Shaping a nanobody against ferredoxin:thioredoxin reductase

The starting design is a 112-residue nanobody that sits against ferredoxin:thioredoxin reductase with all three CDR loops and part of its framework, covering both helix and loop residues of the target. All structures and effects on binding described here come from a structure prediction model, and none from an experiment.

Target sequence: MSKTKKEKNIEDTRKFVEMVAKKNAWKLTRDVEFLDSIIDGLNANYNRYGYYSCPCRDGDGVKEEDKDIICPCDYCIPDQEEYGHCYCGLYLTQDFYDSGKETQGIPERRPL

Starting nanobody: EVQLVESGGGLVQAGGSLRLSCVASGIVRNMNIMAWYRQPPGNERDWVATIFARVDVYADSVKGRFTVSRDNAKNTLYLQMNSLEPEDTATYYCWDFYNNIWGQGTLVTVSS

Predicted structure:
Amino acid sequence: MSKTKKEKNIEDTRKFVEMVAKKNAWKLTRDVEFLDSIIDGLNANYNRYGYYSCPCRDGDGVKEEDKDIICPCDYCIPDQEEYGHCYCGLYLTQDFYDSGKETQGIPERRPL
Amino acid sequence: EVQLVESGGGLVQAGGSLRLSCVASGIVRNMNIMAWYRQPPGNERDWVATIFARVDVYADSVKGRFTVSRDNAKNTLYLQMNSLEPEDTATYYCWDFYNNIWGQGTLVTVSS
């Protein structure tokens, strides 16, 4: 029904993720169902906190404290350089995408 | 090495409830992202639910009926299934993102 102008729905969040990938020349995970679950998690976090906090991390819920884990997180590029994909497995390098390999967990690069 | 073992499946009447367990054994690290999938007889594996660090998300077909939860002290992921329907008949698998491993599955049969 009627919503405030600041709420995000799943489609808004999907467009955001696709735009981030396009702007950075990244690919999205080939696992469509996992992709959908991450988009759902990002959307829930946005509506809860007011920003797209990483669903794979336990943020503080304070934007200034969570800046390094707002999607795309500060660790995304070094993780992609080392492992071919980011911590959540959402964003992939072109080479990783082309390899057809599945994403998996990588060590936490966040200093906390 | 981490291994996942599902249990709790069985035969249940429509409208009934079951609780599935997925016990992780070995050196368990970073269980922030785990999921339940199911494979109906003769069909592809379908996503059911994902638990993230602070949010859980569900496929539309199970929202309001299924609840995922986690007991970190027991390294156990749960799926509480209520109001079961014959369409829920499937082998249910747990999946751990970090290690990219699957359990062996537990069969749920819902009779009318």
């Amino acid at each position: 029904m009627s919503k405030t102008k600041k709420e995000k729905n799943i489609e808004d969040t999907r467009k955001f993720v696709e735009m981030v990938a396009k702007k950075n020349a990244w690919k999205l995970t080939r696992d469509v169902e996992f992709l959908d679950s991450i988009i759902d998690g990002l959307n829930a976090n946005y509506n809860r906190y007011g920003y797209y906090s990483c669903p794979c991390r336990d943020g503080d819920g304070v934007k200034e404290e969570d800046k390094d884990i707002i999607c795309p997180c500060d660790y995304c590029i070094p993780d992609q350089e080392e492992y071919g994909h980011c911590y959540c497995g959402l964003y992939l390098t072109q080479d990783f995408y082309d390899s057809g390999k599945e994403t998996q967990g990588i060590p936490e690069r966040r200093p906390l | 090495e981490v291994q996942l073992v599902e249990s709790g499946g069985g035969l249940v009447q429509a409208g009934g409830s079951l609780r599935l367990s997925c016990v992780a054994s070995g050196i368990v690290r970073n269980m922030n992202i785990m999921a339940w999938y199911r494979q109906p007889p003769g069909n592809e594996r379908d996503w059911v639910a994902t638990i993230f660090a602070r949010v859980d998300v569900y496929a539309d077909s199970v929202k309001g009926r299924f609840t995922v939860s986690r007991d970190n002290a027991k390294n156990t992921l749960y799926l509480q299934m209520n109001s079961l329907e014959p369409e829920d008949t499937a082998t249910y698998y747990c999946w751990d993102f970090y290690n990219n491993i699957w359990g062996q599955g537990t069969l749920v049969t819902v009779s009318s």

Numbering is sequential along each chain and follows no antibody scheme. In the binder's CDR2, Phe52 lies against target Ser37, Ile38, Pro55 and Cys56, while Arg54 forms a salt bridge with target Asp58. In CDR3, Trp95 and Phe97 meet target Phe34, and in CDR1, Asn30 hydrogen-bonds to target Tyr87. Each design is compared with its parent, the best design so far, and mutations carry forward only when the design is superior.

What does F97S in CDR3 do? The design is inferior by the score. Phe97 touches target Phe34, Cys88, Thr103 and Gln104, and with serine the binder has no reliable placement. A small polar side chain probably cannot cover this partly hydrophobic patch.

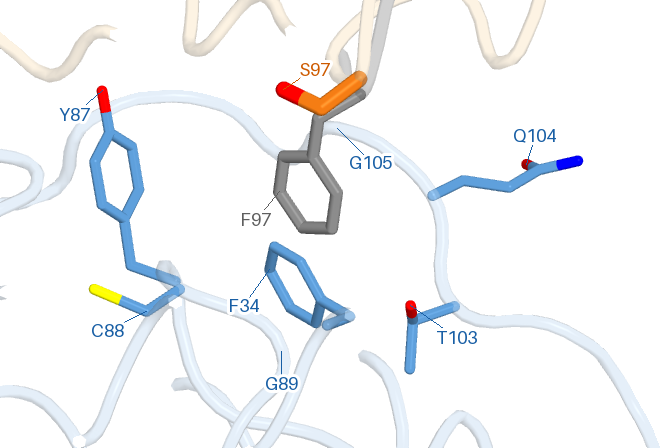
F97S near target Phe34 and Cys88, with the old side chain gray, the new one orange and target residues blue. Dashes in these pictures mark polar contacts in a single prediction; some don't hold up in repeat predictions, and the text doesn't count them.

How does V55R in CDR2 fare? By the score, it is inferior. Val55 only grazes target Gly41, Ala44 and Pro55, yet arginine leaves the pose uncertain, perhaps because a long, charged side chain lacks room there.

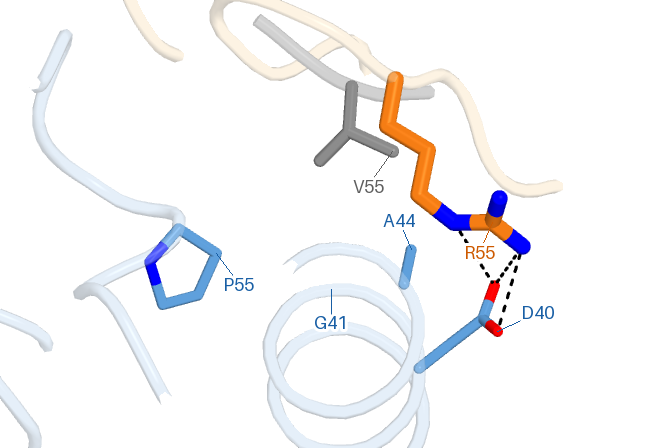
V55R beside target Gly41, Ala44 and Pro55.

What about A53P and D56T in CDR2, with Y98F in CDR3? This design is superior by the score and becomes the parent. Proline has no backbone NH, and binder position 53 loses its backbone hydrogen bond with target Pro55, but now touches Cys56 as well as Arg57 and Asp58. Binder position 56 makes no lasting contact either way. Phe98 keeps the backbone bond to target Gly105 and loses contact with Ile106. No single mutation can take the credit.

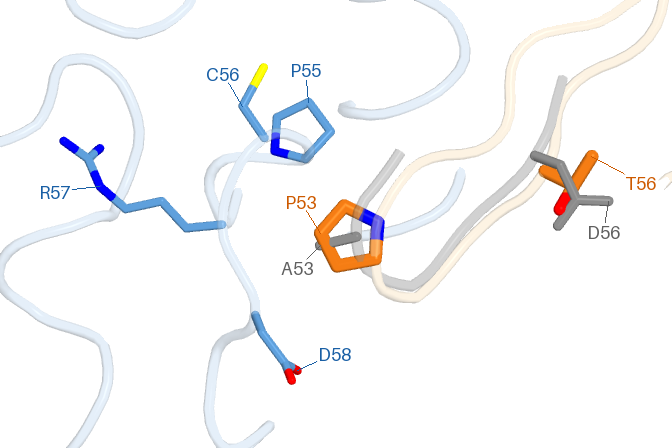
A53P and D56T, with target Pro55 through Asp58.

Suppose the binder takes F52Y, R54Y and F97D? The result is far inferior by the score, with no dependable pose. Tyrosine cannot reproduce Arg54's salt bridge to target Asp58, and aspartate puts a charge where Phe97 meets target Phe34 and Cys88. Either could hurt, as could F52Y.

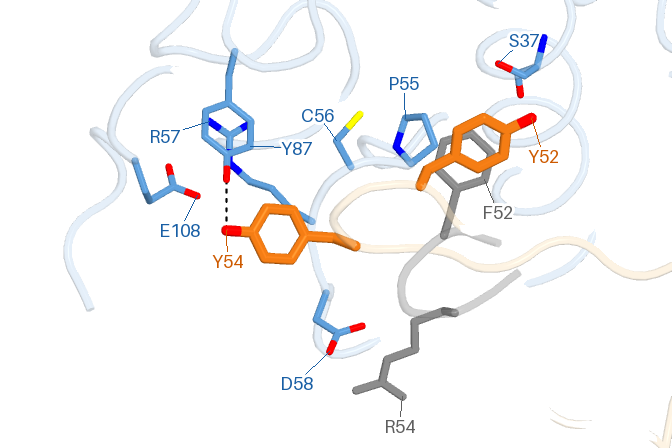
F52Y and R54Y near target Ser37, Cys56 and Asp58.

What happens with three leucines, I33L, V55L and F97L? The design is far inferior by the score. In the parent, these positions touch target Cys56, Ala44, and Phe34 with Cys88, respectively; now the binder cannot be placed with confidence. Staying hydrophobic is apparently not enough, though the responsible mutation is unclear.

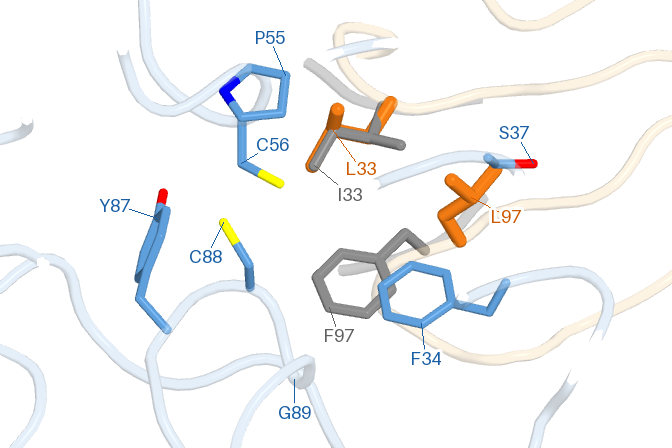
F97L and I33L near target Phe34, Cys56 and Cys88.

How do F52Y, R54G and F98Y work together? By the score they are far inferior, and the pose is unresolved. Glycine removes the salt bridge to target Asp58 and makes the loop more flexible. The starting design accommodates Tyr98, so suspicion falls more on the other two mutations.

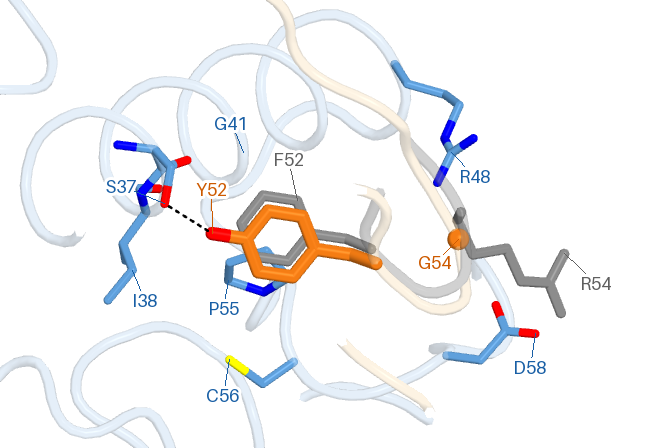
F52Y and R54G near target Arg48, Pro55 and Asp58.

And T50M, F52Y and W95E? This combination is far inferior by the score, with no trustworthy placement. It removes the hydroxyl of Thr50, a hydrogen-bond partner of target Ser37, and trades Trp95's ring against target Phe34 for a charge. F52Y has now appeared in three poor designs, but none isolates it.

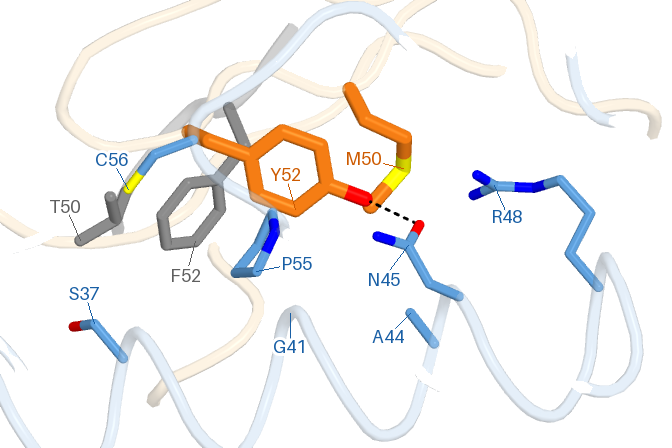
F52Y and T50M near target Ser37, Gly41 and Pro55.

What does F52M do alone? It is superior by the score and is kept. Of phenylalanine's contacts, methionine retains only target Pro55, but others appear: binder Asn32 hydrogen-bonds to the target Cys56 backbone, Ile33 reaches target Phe34, and Val55 meets target Gly41. The slimmer, flexible side chain may let its neighbors settle closer.

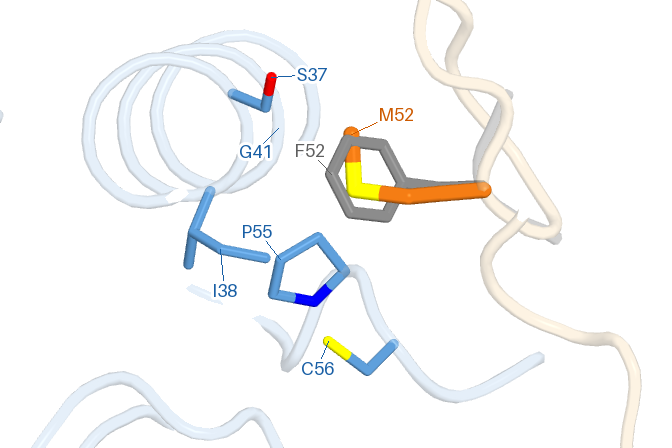
F52M among target Ser37, Ile38, Pro55 and Cys56.

How does the binder respond to N32L in CDR1? The design is far inferior by the score. Leucine's side chain cannot replace asparagine's hydrogen bond to the target Cys56 backbone, which plausibly explains why no clear pose emerges.

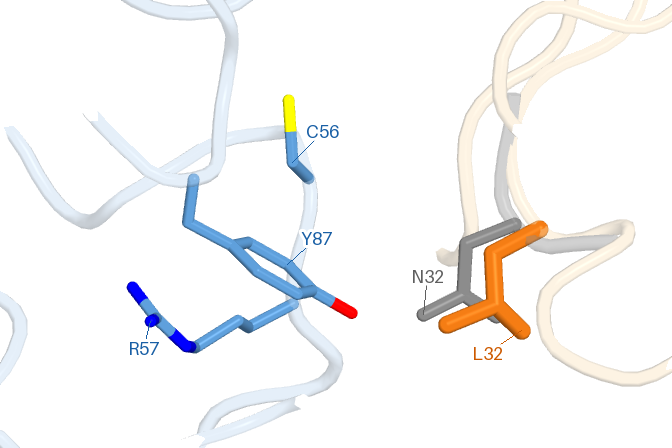
N32L near target Cys56, Arg57 and Tyr87.

What comes of V57F in CDR2? The score rates it far inferior. Val57 rests against target Asp40, whereas the phenylalanine design has no reliable placement. The ring may be too bulky for this polar helix surface.

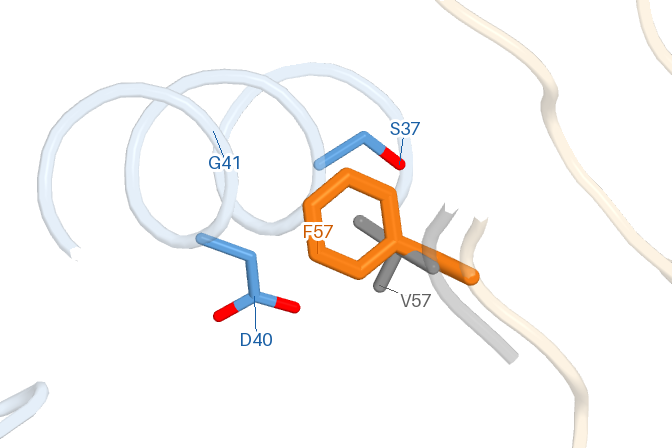
V57F beside target Ser37, Asp40 and Gly41.

What if P53A restores the original alanine? It is far inferior by the score. Pro53 lies along target Cys56, Arg57 and Asp58, and without it the pose becomes uncertain. Since alanine sits well enough in the starting design, proline's rigidity may matter particularly alongside the mutations acquired since.

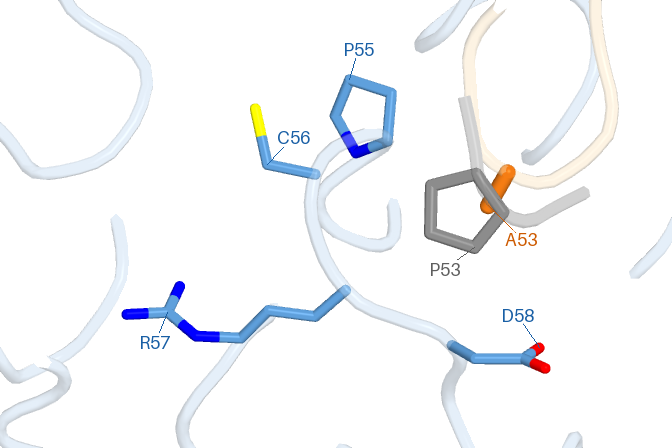
P53A beside target Pro55 through Asp58.

How does I33L in CDR1 do on its own? It is far superior by the score, giving a new parent. Isoleucine touches target Phe34 and Cys56; leucine keeps only Phe34, while binder Phe98 shifts from target Gly105 to Cys56. Moving the side chain's branch point may make room for that ring. The same mutation was in the three-leucine design, on a different parent, so a poor combination need not condemn each member.

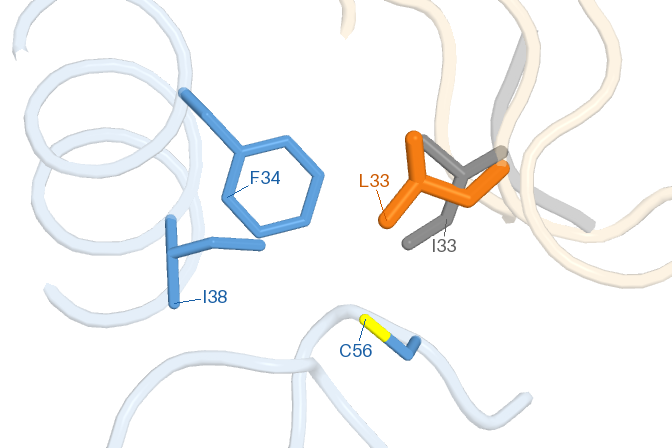
I33L near target Phe34, Ile38 and Cys56.

What follows from N32R, R54K and F97L? By the score the design is far inferior, and its pose is in doubt. All three replace well-connected residues: Asn32 bonds to target Cys56, Arg54 to target Arg48, Tyr49 and Asp58, and Phe97 spans target Phe34, Cys88 and Thr103 through Gly105. Lysine keeps the charge but lacks arginine's broad hydrogen-bonding group. The individual costs cannot be separated.

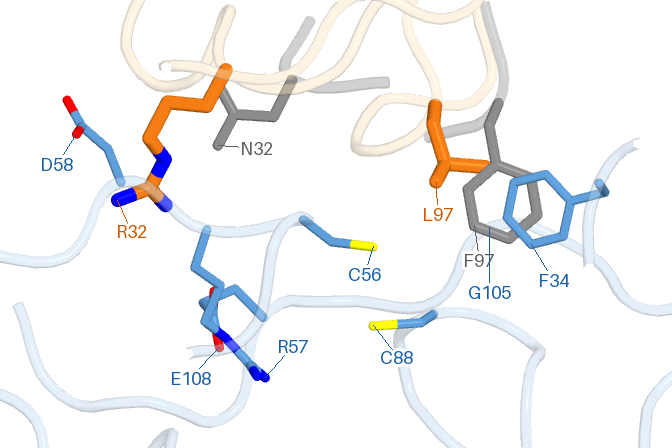
F97L and N32R near target Phe34, Cys56 and Cys88.

Where does R29L in CDR1 lead? To a design inferior by the score. Arg29 hydrogen-bonds to the target Gly105 backbone and lies along Ile106 and Pro107, while leucine finds no lasting partner. Binder Asn30 and Asn32 also lose their hydrogen bonds, and new packing by Asn32, Leu33 and Phe98 apparently does not compensate.

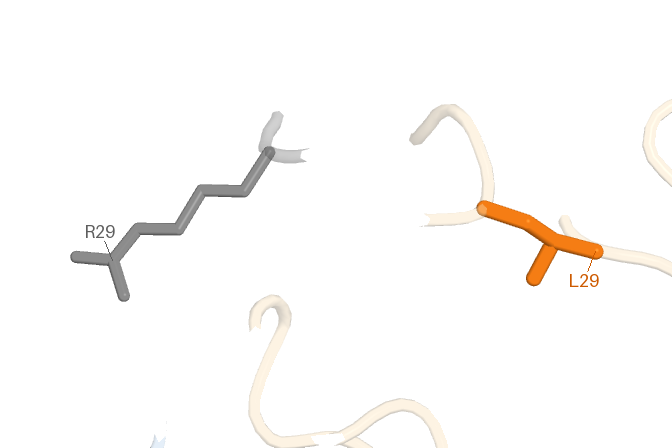
R29L with the old binder overlaid on the new pose, and no target residue near enough to draw.

What is the effect of F98I? The design is far inferior by the score. Phe98 touches target Cys56 and Tyr87, but isoleucine reaches only Tyr87, and binder Asn32 loses its bond to Cys56. Although Leu33 and Met52 gain contacts with the target helix, the reach of an aromatic ring seems to matter more.

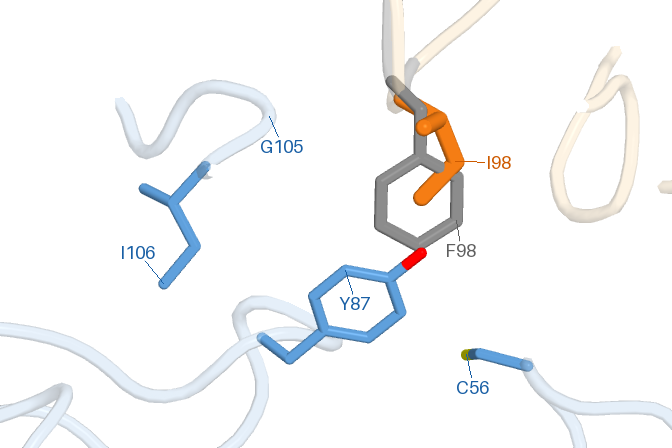
F98I near target Cys56, Tyr87 and Gly105.

How does V55T compare with the parent? It is superior by the score and carries forward. Valine touches target Ala44, whereas threonine rests on Gly41. Unlike the arginine and leucine tried here, threonine keeps valine's size and branching, and its polarity may suit the site. No new hydrogen bond appears, so the contacts do not fully explain the gain.

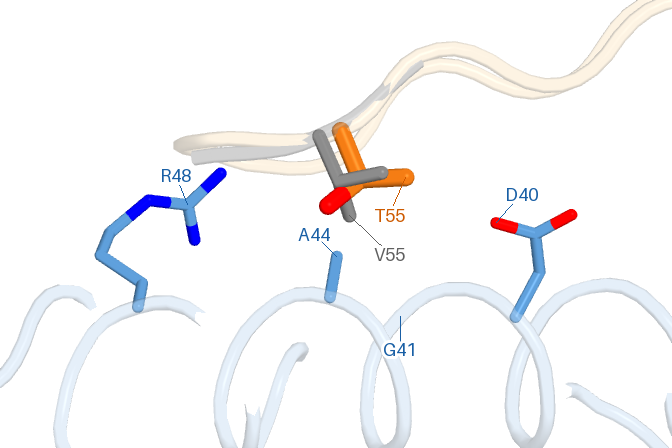
V55T beside target Gly41 and Ala44.

What does N30W in CDR1 bring? The result is inferior by the score. Asn30's hydrogen bond to target Tyr87 disappears and tryptophan makes no consistent contact, suggesting that a small polar group serves better here than a large ring.

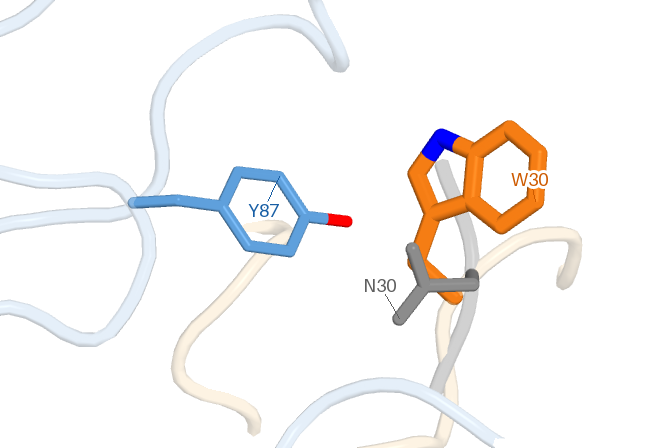
N30W with target Tyr87.

The best design overall carries I33L, F52M, A53P, V55T, D56T and Y98F. It is far superior to the start by the score, and its interface is predicted with confidence.

Final nanobody: EVQLVESGGGLVQAGGSLRLSCVASGIVRNMNLMAWYRQPPGNERDWVATIMPRTTVYADSVKGRFTVSRDNAKNTLYLQMNSLEPEDTATYYCWDFFNNIWGQGTLVTVSS

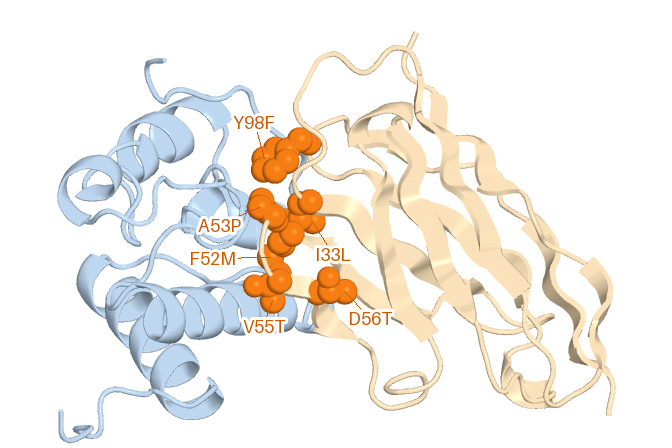
The final complex, with the target pale blue, the binder pale orange and side chains that differ from the start as orange spheres.

The predictions favor a binder that surrounds target Phe34 with hydrophobic Leu33, Trp95 and Phe97, and sets an aromatic Phe98 against target Cys56 and Tyr87. Along the target loop from Pro55 to Asp58, they favor flexible Met52, rigid Pro53 and the salt bridge from Arg54. Against the target helix, compact Thr50, Thr55 and Val57 fit, while Arg29, Asn30 and Asn32 supply hydrogen bonds to target Gly105, Tyr87 and Cys56. The case for Thr50, Arg54 and Trp95 is less direct, since they were mutated only in combinations. For better predicted binding, avoid bulk at binder positions 55 and 57, loss of the rings at 97 and 98, and hydrophobic replacements for the hydrogen-bonding residues of CDR1.